# Mutating a minibinder against a Listeria DUF4352 protein

The target was a DUF4352 domain-containing protein from Listeria, or possibly one domain of it: MKKKMAMILSACTLVAGLTACGNTADTSDKTNDAKVEQKQEKNEVGKTVETSDLNLQVKSVTSGYAESKDKSKQMLIVEMNIKNTSKQESGAGAADFRVKADNGKTYEVYGMEAKNFGAAIPAGKSLVGKGYYEIPKDTKSVTFYYAPAGDIKGQWTLTVPAK

The starting design was a 77-residue minibinder: MDLREHFEDILSRVEARLNKASFVSLRLTIDGEEYVFNIWFSREEDVYVAAIAPRGEDEPRTARAKTVEDALRALVA

Here is the predicted structure of the unmutated complex.
């Protein structure tokens, strides 16, 4: 049993997809992405935004009950995968992002949630974490944006899932 | 709860982490009770917000200031 045998099996998989020219996984992913982009509601879960030092991907969006006493709110939970593509230490945290709800208002991190992520990211490494944002209960779509110093450096249109 | 006895420890733990991150959460035990301390920068308010509450509760004591140290100093006052 040798490690090189696994690489040969990968090539056999590619041969089965000759008409796709080695893009079988991309075809499947494009089909899913096309379905998402062709919906009346835009949903960019899975999209990676590239900046000068970070690649930021929204991995998932879920919703939960608000933790504040404001019963008109729900909790939007955004899971991120963030890779430091630079040669220097960088970092990110939940407060670097803001949520513009479909009512036109912008909401910052729900700072009472201890599970909000925040850490340094060594050069070439990745961070996975969740940000928590309280938004109106009836919100169906948001613009989630990365603006650590005020200027928007990236954004995602996200569908708010049912609880 | 008397946060003043914890000021220096909290400040050093927060400053080391906020240098590269926008949010820090610490779990603290004060007078035998568990607390959650959170601090972050509010871009819209242009201040740091420091907050502390008993674990599992949503009514925090908060303080705001232009620097991490001043926000913590106001929180413990």
């Amino acid at each position: 049993m040798k490690k090189k045998m696994a690489m040969i099996l990968s090539a056999c998989t590619l041969v089965a997809g000759l008409t796709a020219c080695g893009n079988t996984a991309d075809t499947s992913d494009k089909t899913n992405d096309a379905k998402v982009e062709q919906k009346q509601e835009k949903n960019e879960v899975g999209k990676t935004v590239e900046t000068s030092d970070l690649n930021l991907q929204v991995k998932s969006v879920t919703s939960g009950y608000a933790e504040s006493k404001d019963k008109s709110k729900q909790m939007l939970i955004v899971e991120m995968n963030i890779k430091n593509t630079s040669k220097q230490e960088s970092g990110a945290g939940a407060a670097d992002f803001r949520v513009k709800a479909d009512n036109g208002k912008t909401y910052e991190v729900y700072g009472m949630e201890a599970k909000n992520f925040g850490a340094a990211i060594p050069a070439g490494k990745s961070l996975v974490g969740k940000g928590y944002y309280e938004i109106p209960k009836d919100t169906k779509s948001v613009t989630f944006y990365y603006a650590p110093a005020g200027d928007i450096k990236g954004q995602w249109t996200l569908t708010v899932p049912a609880k | 709860m008397d946060l003043r006895e914890h000021f220096e420890d909290i400040l050093s733990r927060v400053e080391a982490r906020l240098n590269k991150a926008s949010f820090v959460s610490l779990r603290l035990t004060i007078d035998g009770e568990e607390y959650v301390f959170n601090i972050w920068f509010s871009r819209e308010e242009d201040v740091y917000v420091a907050a502390i509450a008993p674990r599992g509760e949503d009514e925090p004591r908060t303080a705001r200031a232009k620097t991490v140290e001043d926000a913590l100093r106001a929180l413990v006052a």

The target site combined small residues (S90 to A95 and G118 to A120), a nonpolar patch around V109, G111 and M112, and the charged D96, R98 and E108. Binder residues 20 to 22 lay against the small residues, F23 and W40 covered the patch, and residues 42 to 44 met E108. All structures and binding effects described here came from computation, and none was measured in an experiment.

1. The first candidate changed K to R at position 20, F to Y at 41, S to K at 42 and R to L at 43. In the binder's first helix, K20 had touched target S90, A92 and A120; F41 had grazed A95, and S42 and R43 had hydrogen-bonded to E108. Predicted binding was much weaker, with no reliable pose. Losing the serine's bond may have contributed, but the mutations could not be separated.

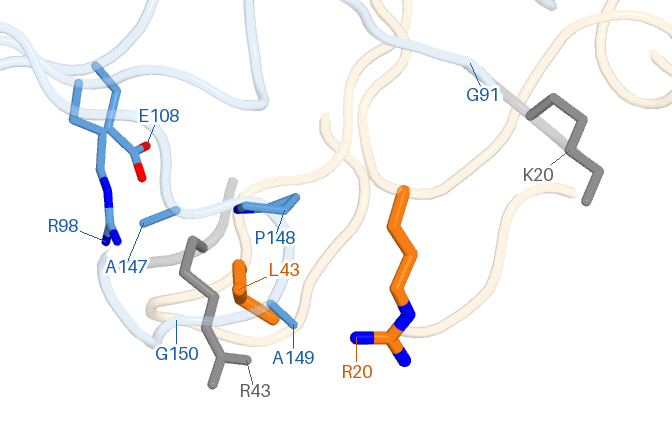
K to R at 20 and R to L at 43 on the earlier pose, near target G91, R98 and E108, with old side chains gray, new ones orange and target residues blue. Only one of the repeated predictions is pictured each time, with dashes for its possible hydrogen bonds; the text goes by what most predictions agree on, which may be fewer bonds.

2. Again from the start, this candidate changed R to I at position 17, K to Y at 20, R to V at 55 and D to K at 58. Only K20 had made substantial contact, though D58 had brushed target E67 and K69. The candidate was predicted to bind more tightly and became the best design so far. Y20 kept the lysine's contacts, including a backbone hydrogen bond to target A92, and added packing against E89. Its ring may have covered this surface better, although the other mutations could also have helped.

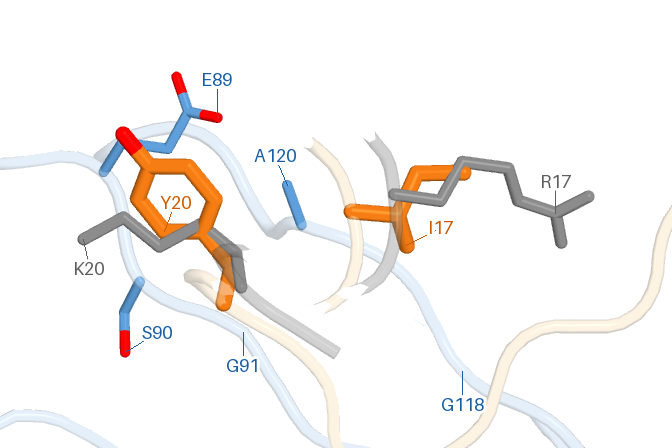
K to Y at 20 and R to I at 17, with target E89, S90 and A120.

3. Next came Y to P at position 20 and N to R at 38. Y20 had rested on target E89, S90 and A120, while N38, in the binder's second strand, had hydrogen-bonded to the backbone of G111 and M112. This version was predicted to bind much more weakly and could not be placed confidently. Proline may have disturbed the helix, or arginine may have been too long for the asparagine's role.

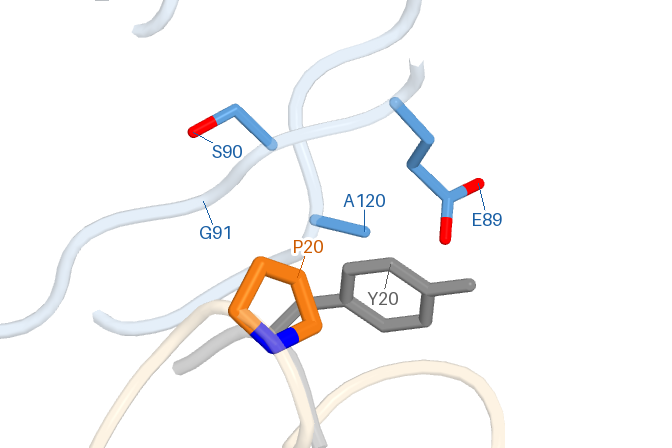
Y to P at 20, with target E89, S90 and A120.

4. The mutations were F to T at position 23, S to L at 25, W to V at 40 and P to W at 60. The two aromatic strand residues had together covered target V109, G111, M112 and N116; S25 had touched A114, and P60 had touched M112. Modelled binding weakened sharply, leaving no dependable pose. Removing both rings plausibly uncovered the nonpolar patch.

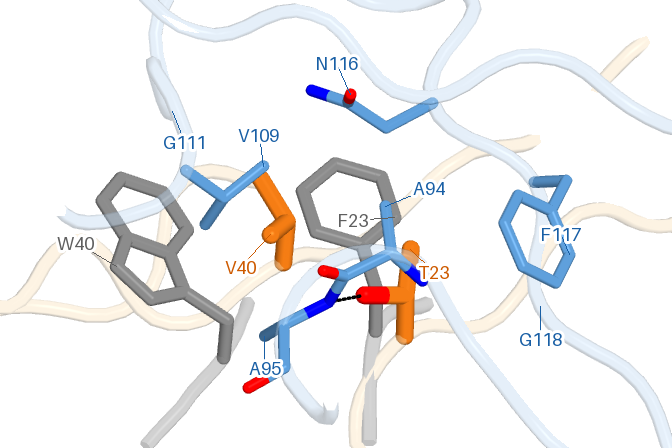
F to T at 23 and W to V at 40, with target V109, G111 and N116.

5. This candidate changed A to S at position 21, S to N at 42, R to Y at 43 and E to R at 44. A21 had lain against target G118 and A119, and the others had hydrogen-bonded to E108. It was predicted to bind more weakly. S21 gained a bond to the backbone of target A119, and Y43 lay against R98, but the hydrogen bonds to E108 disappeared. Their loss may have outweighed any benefit from a positive charge near that glutamate.

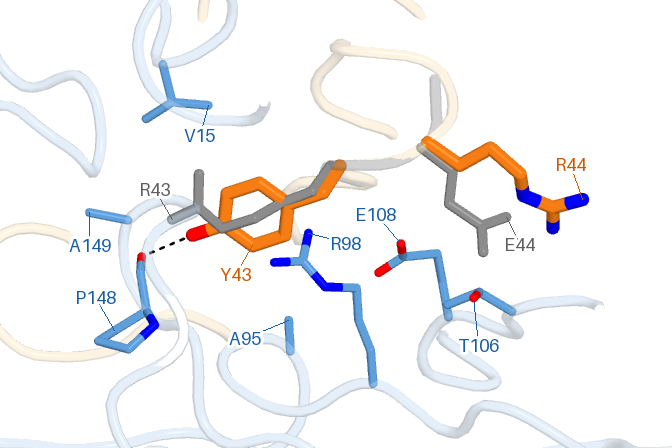
R to Y at 43 and E to R at 44, with the old binder laid onto the new pose near target R98, E108 and P148.

6. Here the mutations were A to R at position 21, W to Y at 40 and E to Y at 44. A21 had touched target G118 and A119, W40 the nonpolar patch, and E44 the target's E108. The prediction was much weaker binding, without a trustworthy pose. Arginine may have crowded the alanine's space, and tyrosine offers less surface than tryptophan.

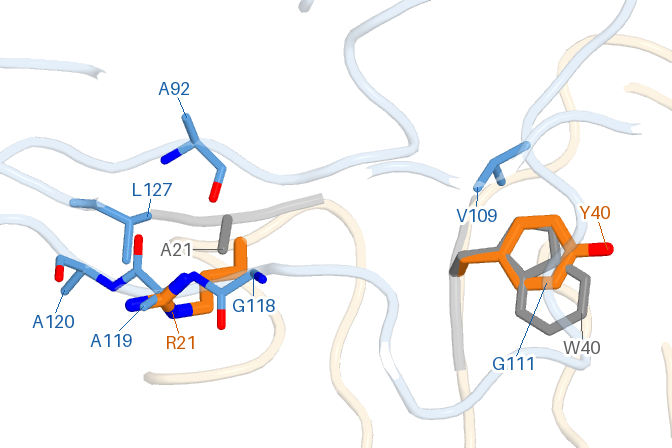
A to R at 21 and W to Y at 40 on the earlier pose, with target V109, G111, G118 and A119.

7. A to V at position 21 was paired with S to Y at 42. The alanine had sat against target G118 and A119, and the serine had bonded to E108. The pair was predicted to bind much more weakly. V21 additionally reached target G91 and A92, but Y42 only packed against E108. Binder Y20 lost its contacts with A92 and A120, and N38 its bond to M112, suggesting that added bulk had unsettled the fit.

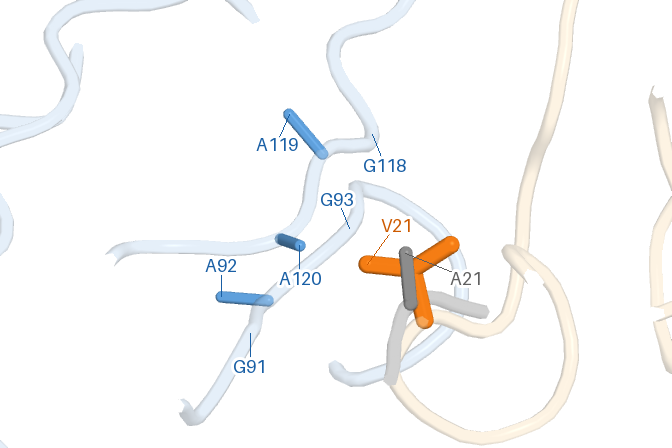
A to V at 21, with target G91, A92, G118 and A119.

8. The next candidate changed S to A at position 22, F to A at 23 and E to G at 59. Loop residue S22 had hydrogen-bonded to the target backbone at G93, A95 and D96, and to the D96 side chain. F23 had touched target G111 and N116, while E59 had skimmed K69. Computed binding was far weaker, and the pose uncertain. Losing the hydroxyl, the ring or both was the likely cause.

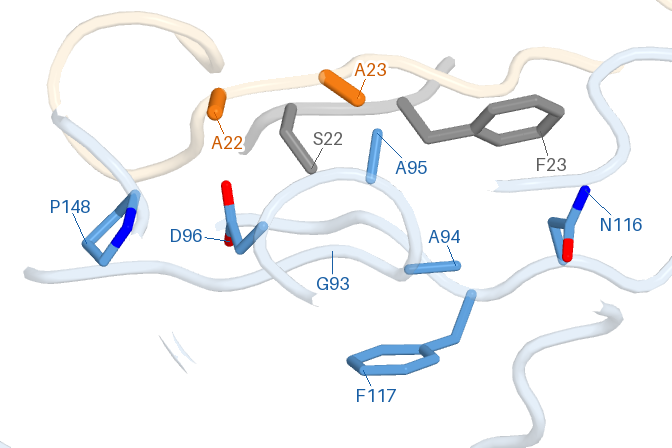
S to A at 22 and F to A at 23, with target G93, A95, D96 and N116.

9. N to S at position 38 came with E to D at 44 and E to Q at 59. N38 had bonded to target G111 and M112, E44 had met E108, and E59 had lightly touched K69. The result was predicted to bind much more weakly. D44 formed a salt bridge with target R98, but S38 bonded only to G111, Q59 made no lasting contact, and Y20 lost its bond to A92. These contacts did not clearly explain so large a drop.

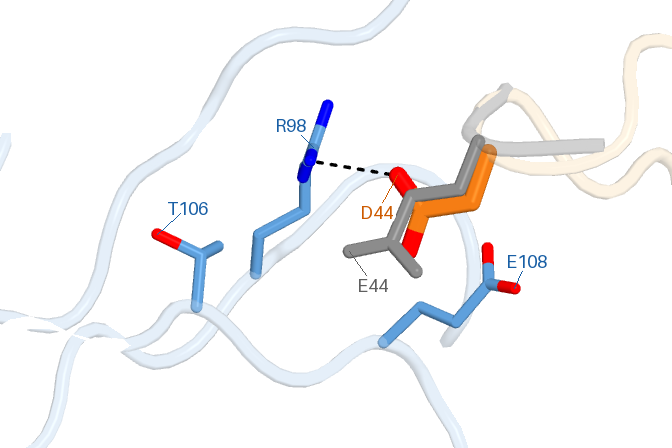
E to D at 44, with target R98, T106 and E108.

10. This candidate changed Y to F at position 20, S to R at 22, F to S at 41 and A to K at 51. Y20 had touched target E89, S90 and A120, S22 had bonded around D96, F41 had grazed A95, and A51 had met M112. Predicted binding fell steeply, and no convincing pose emerged. Arginine probably could not reproduce serine's close hydrogen bonds, and losing F41 may have destabilized the binder.

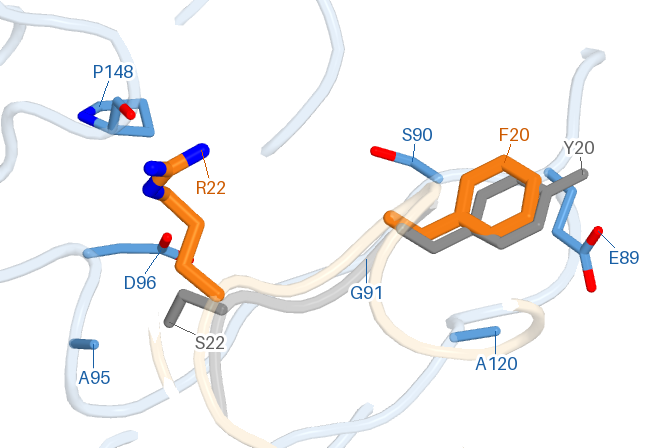
S to R at 22 and Y to F at 20, with target E89, A95 and D96.

11. The mutations were S to T at position 42, R to K at 43 and A to L at 51. S42 and R43 had bonded to target E108, R43 had also reached P148 and A149, and A51, in the third strand, had touched M112. The candidate was predicted to bind much more weakly. Contacts with E108 and M112 survived, but K43 lost the other two, and the pose shifted, pulling binder Y20 off target A92 and A120. The larger leucine may have displaced the binder.

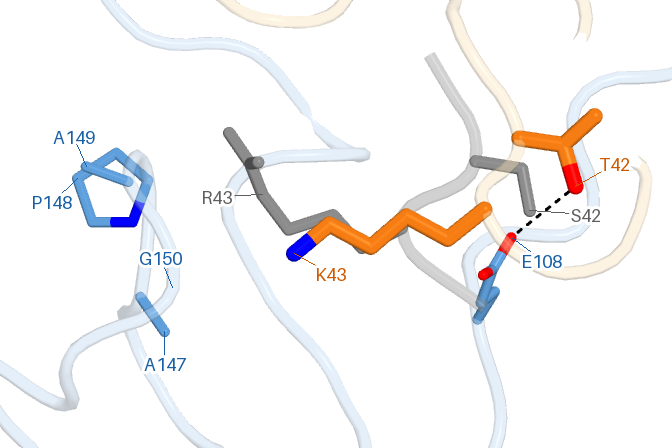
R to K at 43 and S to T at 42, with target E108, P148 and A149.

12. Next were Y to K at position 20, S to Y at 22 and W to F at 40. Y20 had lain against target E89, S90 and A120, S22 had bonded around D96, and W40 had covered the nonpolar patch. Much weaker binding was predicted, with no reliable placement. Because the starting design had accommodated K20, the bulky Y22 or smaller F40 seemed the likelier cause.

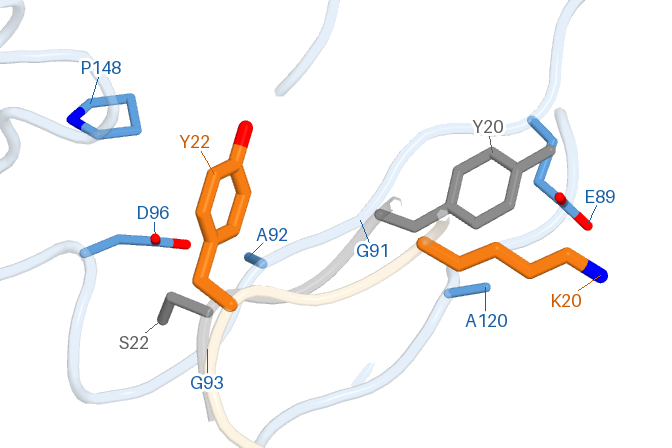
Y to K at 20 and S to Y at 22, with target E89, G93 and D96.

13. This candidate changed R to Q at position 43 and E to D at 44. Both loop residues had bonded to target E108 through their backbones, and R43 had also contacted P148 and A149. It was predicted to bind more tightly and became the best design so far. Both backbone bonds remained, Q43 bonded to the backbone of target A147, and D44 formed a salt bridge with R98 while staying near the like-charged E108. A neutral residue beside a short acid may have suited R98, although D44 had not been enough to rescue candidate 9.

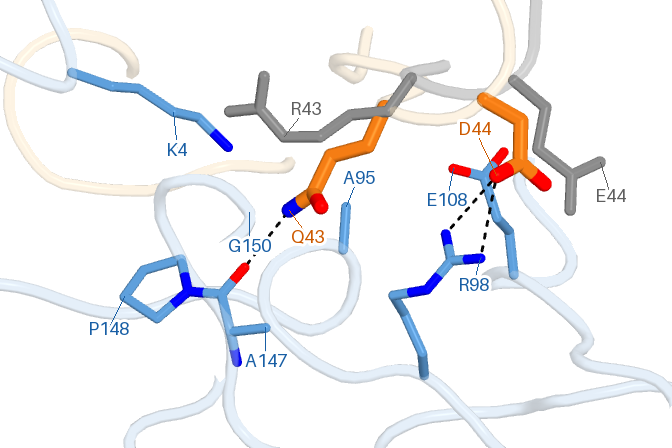
R to Q at 43 and E to D at 44, with target R98, E108 and A147.

14. The next mutations were N to R at position 19, D to N at 46 and A to V at 53, in the binder's first helix, third strand and a loop, respectively. None of these residues had consistently touched the target. Predicted binding tightened, making this the best design so far. The new residues made no steady contact either, so the contacts left the gain unexplained.

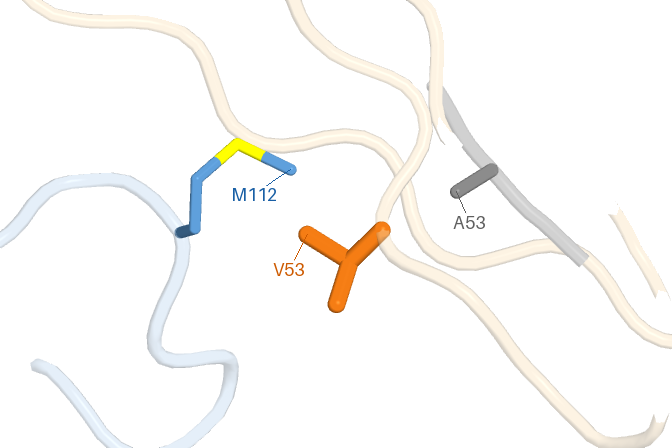
A to V at 53, with target M112.

15. Y to P at position 20 was combined with D to K at 44. Y20 had still covered target E89, S90 and A120, though no longer bonding to A92, and D44 had engaged R98 and E108. This candidate was predicted to bind much more weakly. In a shifted pose, P20 made backbone bonds with target G91 and A92, and Q43 bonded to R98. These apparently did not compensate for losing the ring and the salt bridge.

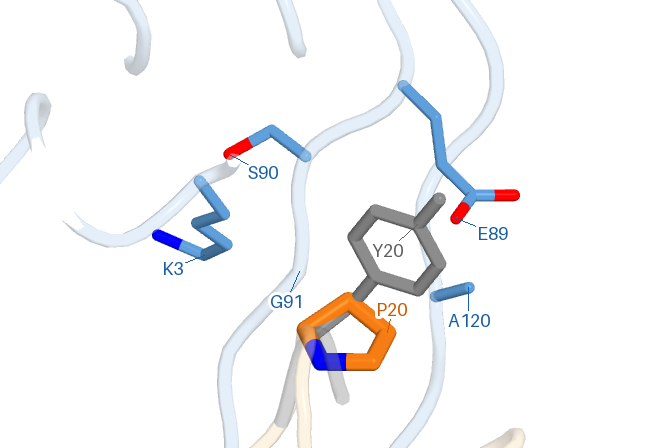
Y to P at 20, with target E89, S90, G91 and A120.

16. This candidate changed S to W at position 22, N to R at 38 and Q to K at 43. S22 had bonded around target D96, N38 to G111, and Q43 to E108 and A147. Modelled binding was much weaker. The binder shifted: W22 reached target P148, R38 met M112 and A114, K43 lacked the A147 bond, and A21 left G118 and A119. Tryptophan may have been too large for the serine's niche.

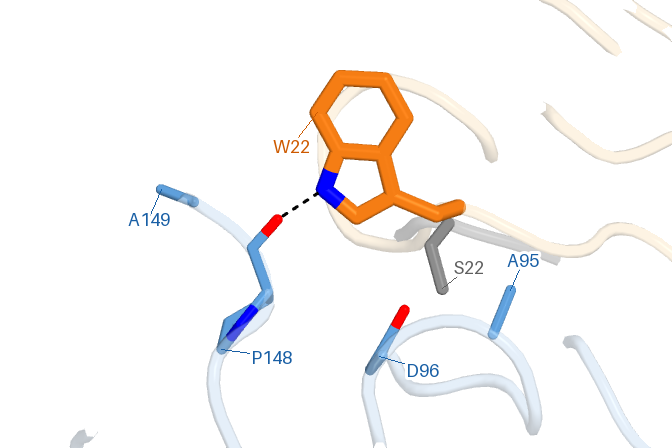
S to W at 22, with the old binder laid onto the new pose near target A95, D96 and P148.

The best design overall was candidate 14, which also carried the mutations of candidates 2 and 13. It had a confidently modelled interface and was predicted to bind much more tightly than the start.

Its sequence was: MDLREHFEDILSRVEAILRYASFVSLRLTIDGEEYVFNIWFSQDENVYVAAIVPVGEKEPRTARAKTVEDALRALVA

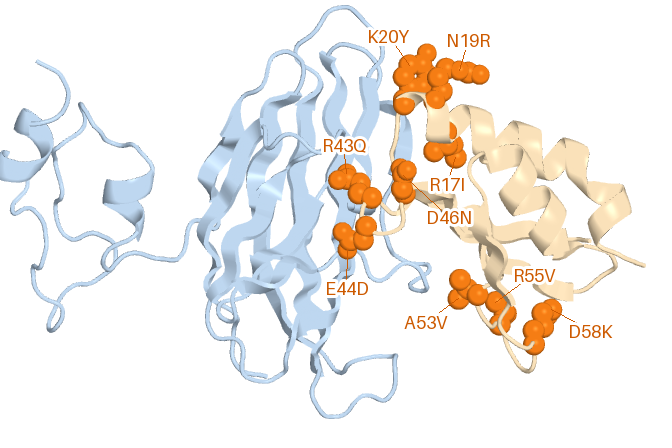
The whole final complex, with the target pale blue, the binder pale orange and side chains that differ from the start as orange spheres.

Against the target's small residues, the predictions favored tyrosine at binder position 20, a small alanine at 21 and a hydrogen-bonding serine at 22. Around the nonpolar patch, they favored keeping the binder's aromatic F23 and W40, compact A51 and P60 against target M112, and N38 bonded to the G111 backbone. Support for these choices came from combined mutations, so individual contributions remained inferences.

At the charged edge, the predictions favored modestly sized polar binder residues: S42, Q43 and D44 preserved hydrogen bonds to target E108 while reaching A147 and R98. They argued against combinations that added bulk at 21, 22, 42 or 51, shrank the rings at 23 or 40, put proline at 20, or placed a positive charge at 44.